Editing a minibinder against a bacterial ubiquitin-like domain-containing protein

The starting design was a helical minibinder of 84 residues that rested its first, third and fourth helices against a ubiquitin-like domain-containing protein from bacteria. All structures and binding effects described here were computed, not measured.

Target sequence: MGWTWIQRVKEIHVSEAHQKITLVFIINGENFSVEANLNAPLLVAVEKALVVSGNTGRRDPREWEVRDSGGVLLEPDRTIKELGLKDGARLFLSLKVGAGGCSRLQCA

Starting design: MSEEEKEVLKEVVYYIYDWFGVEDEEELREALEEVARLESRRSIKRFLRRMFRRLSRRFYRRYGTYDESYRSIRRFLREVIREI

A model of the two together, with the target as the first chain:
């Protein structure tokens, strides 16, 4: 019975593990699927989507807005579970106005 | 360390890495192999604390915040360490 900690840790871990879903991010009209941990903040899934889509220069999730299929702006600091997102949920990702500064307005 | 102990510790390491969104497969593999080679409870606890601090600092640097869900993963780690 020297393995009491194993059983206790398994109980803690099992209650938290295996809760992943697939999210479909739409970025500039293209779909990018990522697996996301329900207990992790949406921010982590957003960064995964930015990496997969090749947005290497703009991979800071704080510069992006995330909306659901109904156009509702989602708080990226919330967990995927708290946001009520289901497997296969479609999320729209777009840059915030002003997040990139005024460089786009530099018409040189 | 028994196979069951190794498997439980690897699952803990994998879950924490996954929570923090670390996609570097080599880094994860190295962490899983290291935790499985530890021989004492003290060294296991030290490894888990160092790993968590490293990943937490990287997370903060990347996202600029520790939100409420961070308290949950921190609590998870503390509970695991308390049992070991």
């Amino acid at each position: 019975m020297g393995w009491t900690w194993i059983q206790r840790v398994k109980e803690i871990h099992v209650s938290e593990a295996h809760q992943k879903i697939t999210l479909v991010f739409i970025i500039n009209g293209e779909n990018f699927s990522v697996e996301a941990n329900l207990n992790a903040p949406l921010l982590v899934a957003v960064e995964k989507a930015l990496v997969v889509s090749g947005n290497t220069g703009r991979r800071d999730p704080r510069e992006w807005e995330v909306r659901d299929s109904g156009g509702v702006l989602l708080e990226p600091d919330r967990t995927i579970k708290e946001l009520g997102l289901k497997d296969g949920a479609r999320l729209f990702l777009s840059l915030k106005v002003g997040a990139g500064g005024c460089s786009r307005l530099q018409c040189a | 360390m028994s196979e069951e102990e190794k498997e439980v510790l690897k699952e803990v390491v994998y879950y924490i890495y996954d929570w923090f969104g670390v996609e570097d497969e080599e880094e994860l593999r190295e962490a899983l192999e290291e935790v499985a080679r530890l021989e004492s409870r003290r060294s296991i606890k030290r490894f888990l604390r160092r790993m968590f601090r490293r990943l937490s600092r990287r997370f903060y640097r990347r996202y600029g915040t520790y939100d409420e869900s961070y308290r949950s993963i921190r609590r998870f780690l503390r509970e695991v360490i308390r049992e070991i």

The binder's first and fourth helices met the target's helical stretch from Trp5 to Glu16. Farther along, binder Trp19 lay against target Ala40 and Pro41, while Arg62 and Tyr63 of the binder's third helix engaged target Glu47. Each round was compared with the baseline, the best design up to that point.

Round 1 put methionine in place of Glu5 in the first helix, and modelling suggested that recognition of the target was essentially unaffected. Methionine kept the contacts with target Trp5 and Ile6 but lost Trp3. The negative charge appeared dispensable, and the baseline stayed as it was.

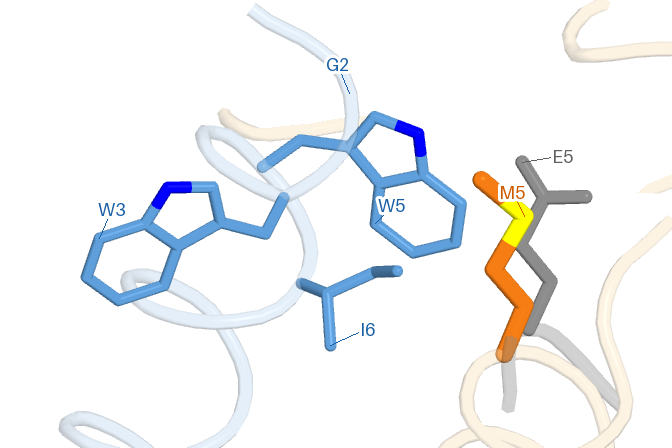
Methionine (orange) in place of Glu5 (gray), with target Trp3, Trp5 and Ile6 (blue). Here and below, any dashes link polar atoms that lie close in one sampled model; the discussion ignores those that don't recur across predictions.

Round 2 put aspartate in place of Glu4, also in the first helix, making the predicted interaction neither stronger nor weaker than the baseline's. The shorter side chain lost the salt bridge to target Lys10 and only grazed Ile6, suggesting that these contacts contributed little. The edit was not kept.

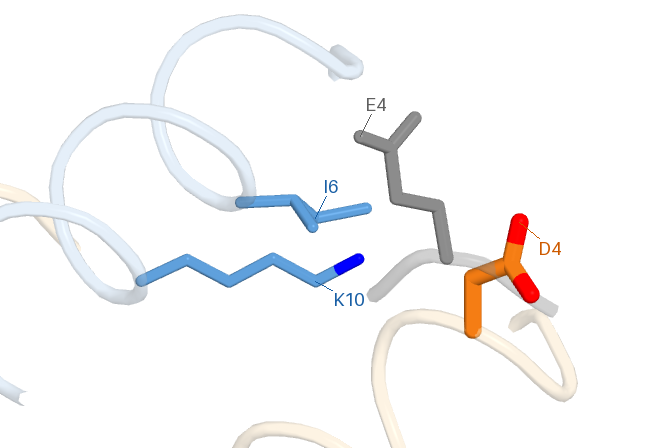
Aspartate in place of Glu4, with target Ile6 and Lys10.

Carrying tyrosine in place of Phe76 in the fourth helix, the binder of round 3 was improved in predicted binding. Phenylalanine had rested against target Ile12, His13 and Glu16. Tyrosine stayed against Ile12 and Glu16 and formed a hydrogen bond to His13. Its hydroxyl probably suited this partly polar patch while the ring preserved the packing. This design became the baseline.

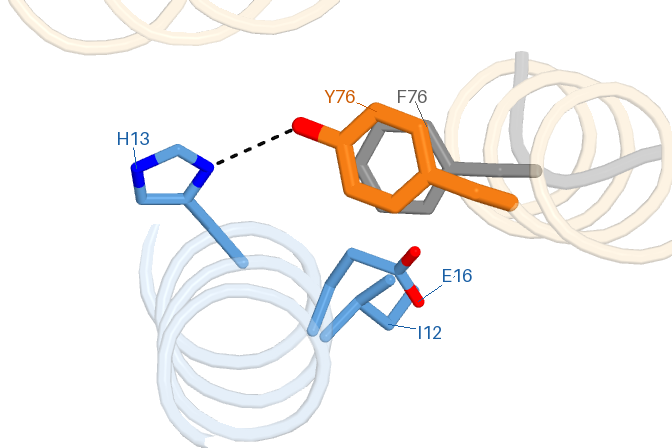
Tyrosine in place of Phe76, with target Ile12, His13 and Glu16.

Round 4 combined methionine in place of Glu5 with glutamine in place of Glu68 and alanine in place of Glu83, both in the fourth helix. The model indicated no real effect on recognition, and none was kept. Methionine retained target Trp5 and Ile6, position 68 stayed peripheral, and alanine gave up the salt bridge to target Arg8.

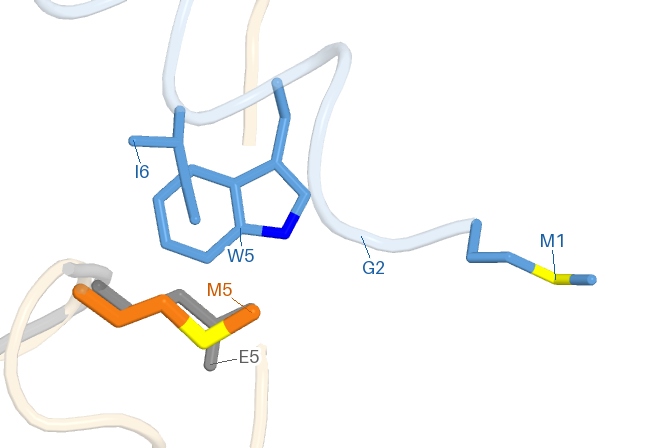
Methionine in place of Glu5, with target Trp5 and Ile6.

In round 5, histidine in place of Tyr15 in the first helix made the predicted interaction weaker than the baseline's. Histidine still lay against target His13 and hydrogen-bonded to Glu16, but lost tyrosine's hydrogen bond to Asn37. The smaller ring probably could not span the gap between the target's helix and strand, and tyrosine stayed.

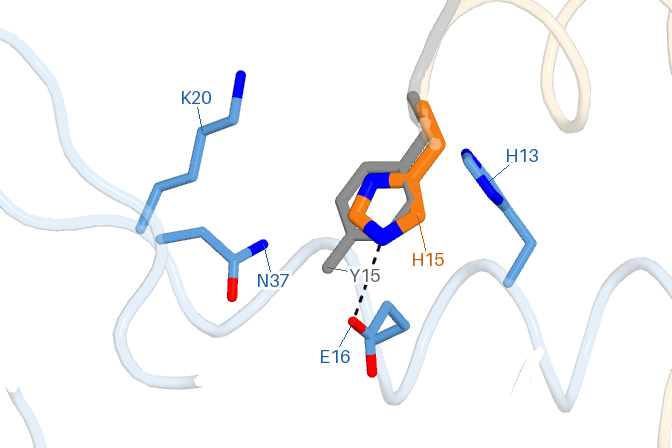
Histidine in place of Tyr15, with target His13, Glu16 and Asn37.

With phenylalanine in place of Leu9 in the first helix, the binder of round 6 was unchanged in predicted binding. The ring kept target Trp5 and also reached Ile6, while binder Val80 lost contact with target Val9. The gain and loss may have offset each other, and leucine remained.

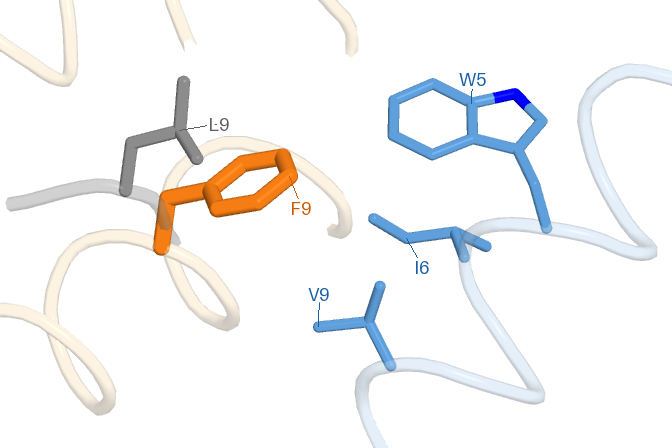
Phenylalanine in place of Leu9, with target Trp5, Ile6 and Val9.

Round 7 put aspartate in place of both Glu23 and Ser69, and methionine in place of Glu83. Modelling suggested that this greatly hindered recognition, and the set was discarded. Previously, the loop residue Glu23 had grazed target Lys48, Ser69 in the fourth helix had rested on target Ala40, and Glu83 had paired with target Arg8. The variant could not be placed reliably on the target. A carboxylate beside nonpolar Ala40 may have been costly, but that edit was not isolated.

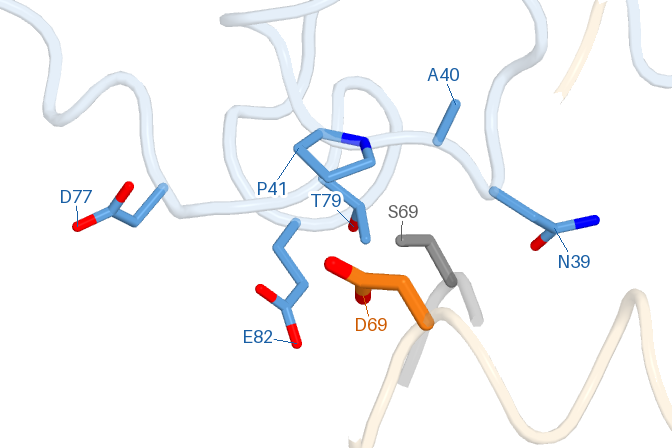
Aspartate in place of Ser69, with target Ala40, Pro41 and Asp77.

In round 8, isoleucine in place of Glu68 left the computed interaction about as strong as the baseline's and was not adopted. Glutamate had only brushed target Glu82, and isoleucine brushed Arg78 and Glu82, apparently finding little surface to bury.

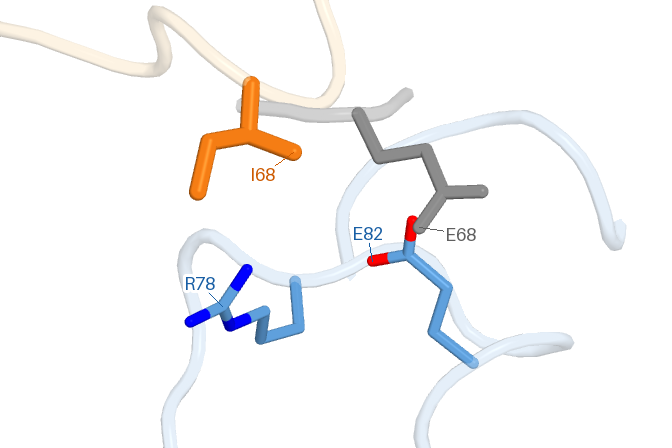
Isoleucine in place of Glu68, with target Arg78 and Glu82.

Carrying valine in place of the terminal Ile84, the binder of round 9 was unchanged in predicted binding. Both side chains lay against target Trp5, so isoleucine's extra carbon seemed to matter little. The baseline stood.

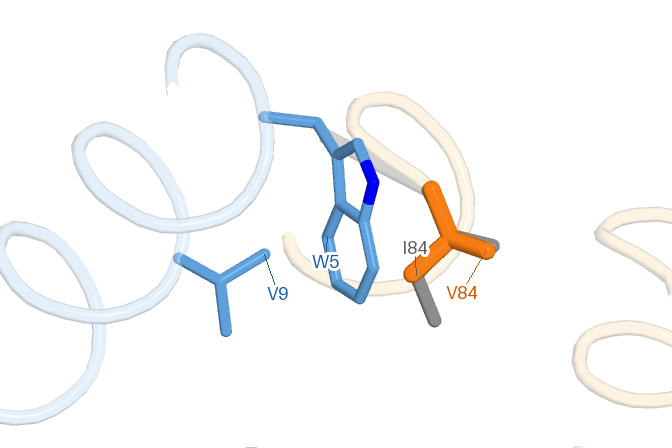
Valine in place of Ile84, with target Trp5 and Val9.

Round 10 put asparagine in place of both Glu11 and Tyr76, and phenylalanine in place of Ile84. The model indicated severely hindered recognition, and the edits were dropped. In the baseline, Glu11 had grazed target His13, Tyr76 had engaged target Ile12, His13 and Glu16, and Ile84 had met target Trp5. No dependable arrangement emerged for the variant, so loss of the tyrosine's packing was only one plausible cause.

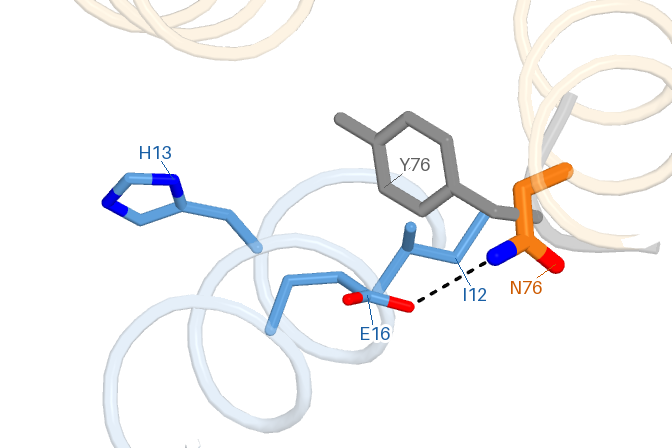
Asparagine in place of Tyr76, with target Ile12, His13 and Glu16.

Round 11 put valine in place of Asp67, arginine in place of Glu68 and alanine in place of Ser69, where a loop enters the fourth helix. Together they made the predicted interaction stronger than the baseline's. Valine settled against target Pro41 and Asp77, which aspartate had scarcely reached. Arginine made light contact with target Asp77 and Arg78, and position 69 shifted from target Ala40 to Pro41. Binder Glu23 also gained a salt bridge to target Lys48. Less negative charge near Asp77 and more nonpolar cover for Pro41 could both have helped, although no single edit could be credited. All three entered the baseline.

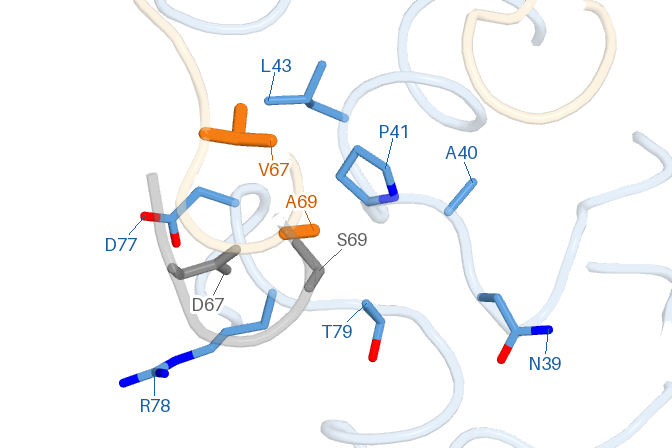
Alanine in place of Ser69 and valine in place of Asp67, with target Ala40, Pro41 and Asp77.

With tryptophan in place of Tyr63, lysine in place of Arg68 and methionine in place of Tyr76, the binder of round 12 was unchanged in predicted binding. Tryptophan kept target Leu43 and Pro61 and touched Glu47 without the former hydrogen bond, while lysine sat near the like-charged target Arg78. Methionine retained only target Ile12, which binder Val80 now also reached. Nonpolar packing may have compensated for the lost hydrogen bonds. The set was not kept.

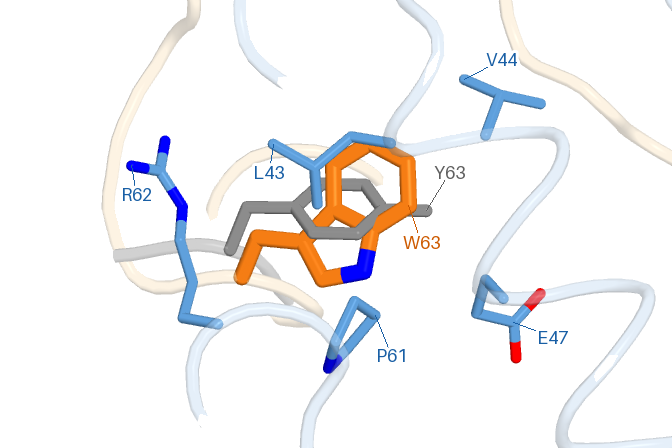
Tryptophan in place of Tyr63, with target Leu43, Glu47 and Pro61.

Round 13 tested alanine in place of Glu83 alone, and modelling suggested no appreciable effect on recognition. Alanine still touched target Arg8 but could not form the salt bridge, which, as in round 4, appeared expendable. The baseline kept glutamate.

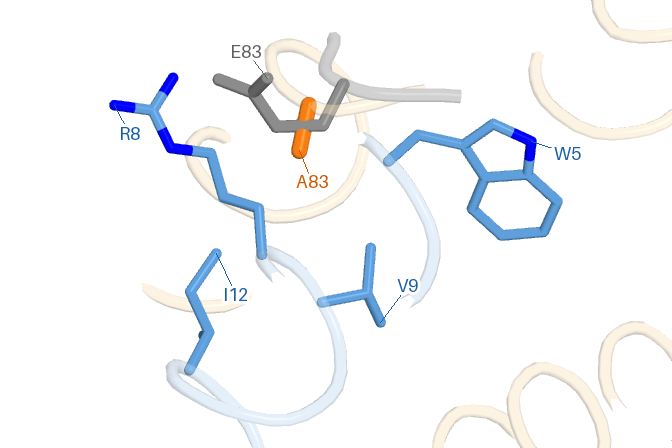
Alanine in place of Glu83, with target Trp5, Arg8, Val9 and Ile12.

In round 14, phenylalanine in place of Leu9, isoleucine in place of Trp19 and aspartate in place of Arg62 made the computed interaction weaker than the baseline's. Phenylalanine stayed on target Trp5. Isoleucine touched target Asn37, Asn39 and Ala40, but lost tryptophan's contact with Pro41 and its hydrogen bond to the Asn39 backbone. Aspartate removed the salt bridge to target Glu47. Since phenylalanine alone had been neutral, the other two edits were the likelier causes. None was retained.

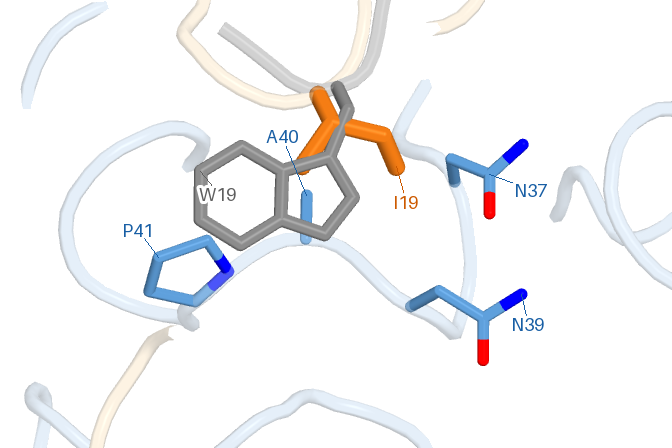
Isoleucine in place of Trp19, with target Asn37, Asn39, Ala40 and Pro41.

Carrying leucine in place of Val8 in the first helix, the binder of round 15 was improved in predicted binding and became the baseline. Both residues contacted target Ile6, Val9 and Lys10, so new partners at this position did not explain the gain, though the larger leucine may have filled the space better. Elsewhere, binder Tyr15 gained packing against target Ala17 and binder Tyr76 against target His13, while binder Glu23 lost its bridge to target Lys48.

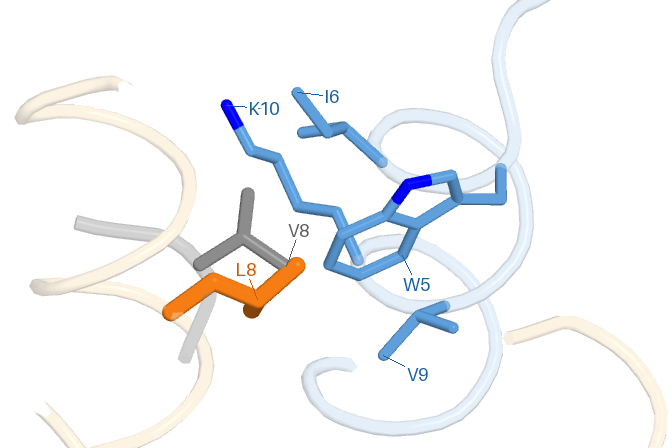
Leucine in place of Val8, with target Ile6, Val9 and Lys10.

Round 16 put arginine in place of the binder's Lys10 in the first helix, and the model indicated that recognition was unaffected. Neither side chain made lasting contact with the target, and lysine stayed.

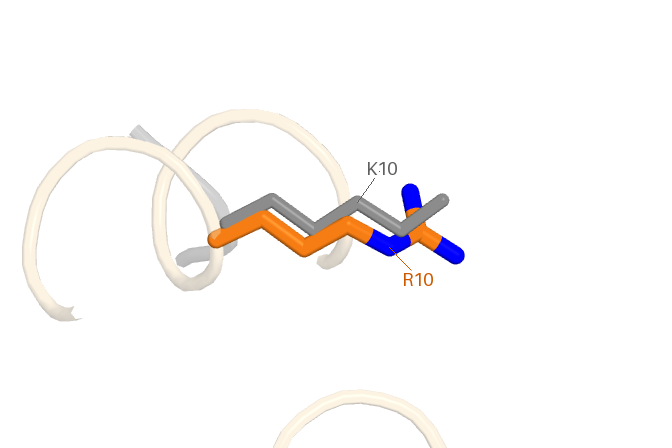
Arginine in place of binder Lys10, with no target residue near enough to be drawn.

In round 17, arginine in place of Tyr15, asparagine in place of Tyr76 and methionine in place of Glu79 made the predicted interaction far weaker than the baseline's. Arginine hydrogen-bonded to target His13 and the Glu16 backbone but lost Ala17 and Asn37. Asparagine merely skimmed target Ile12 and Glu16, while methionine, in the fourth helix, kept glutamate's contact with Ile12. Removing both aromatic rings probably left the target helix poorly covered. The edits were discarded.

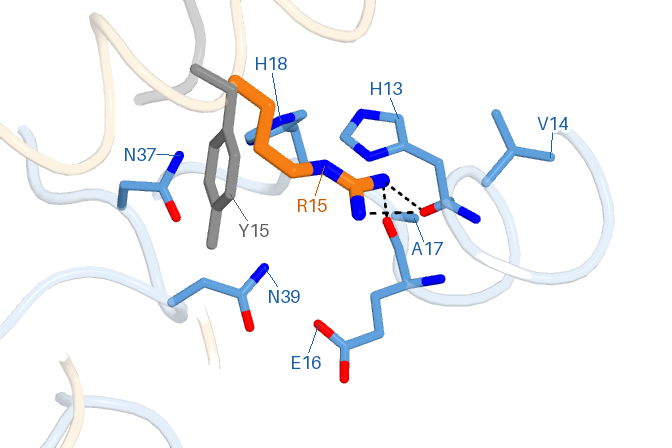
Arginine in place of Tyr15, with target His13, Glu16, Ala17 and Asn37.

With threonine in place of Tyr15, serine in place of Val67 and methionine in place of Arg68, the binder of round 18 was greatly impaired in predicted binding. Threonine hardly reached target His13 and Glu16 and lost Ala17 and Asn37. Serine kept target Pro41 and hydrogen-bonded to the Asp77 backbone but lost Leu43, while methionine preserved arginine's backbone hydrogen bond with Asp77. Reduced packing at positions 15 and 67 was a likely cause, though their shares were unresolved. The baseline stood.

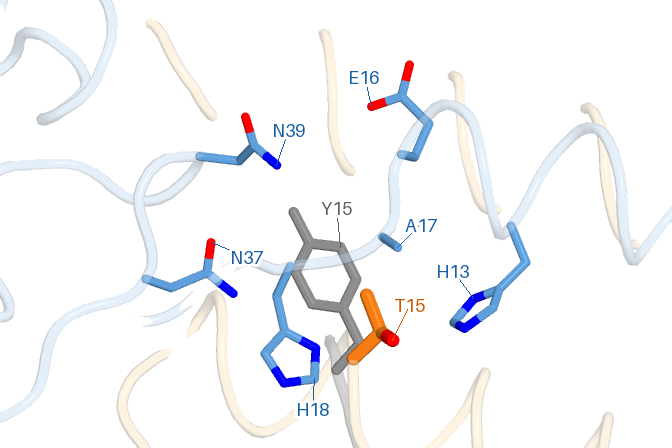
Threonine in place of Tyr15, with target His13, Glu16, Ala17 and Asn37.

The best design was that of round 15, carrying Leu8, Val67, Arg68, Ala69 and Tyr76. It was predicted to bind far better than the starting design, with a confidently modelled interface.

Final design: MSEEEKELLKEVVYYIYDWFGVEDEEELREALEEVARLESRRSIKRFLRRMFRRLSRRFYRRYGTYVRAYRSIRRYLREVIREI

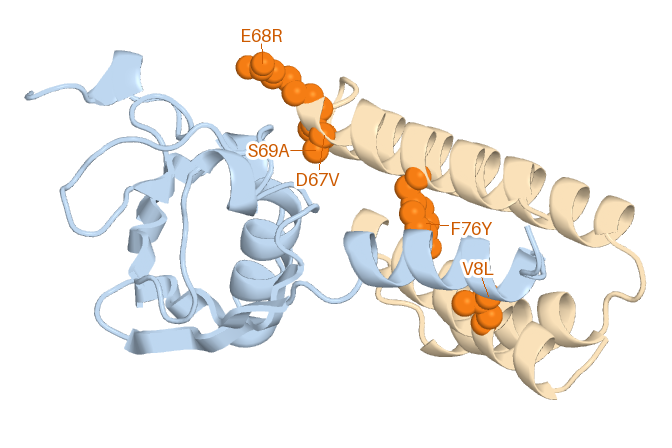
The final complex, with the target in pale blue, the binder in pale orange and side chains that differ from the start as orange spheres.

Overall, the predictions favored substantial side chains along the target's helical stretch. These were leucine at binder position 8 against target Ile6, Val9 and Lys10, tyrosine at 15 spanning target His13 to Asn37, and tyrosine at 76 over target Ile12, His13 and Glu16, although methionine at 76 was tolerated in one combination. Around target Pro41 and Asp77 they favored binder Val67, Arg68 and Ala69 as a group. Combined edits also pointed to keeping binder Trp19 beside that proline, binder Arg62 opposite target Glu47, and an aromatic residue at 63. The salt bridges of binder Glu4 and Glu83 mattered little. The predictions disfavored every replacement tried for Tyr15 and, on evidence from combinations only, asparagine at 76 and aspartate at 62 or 69.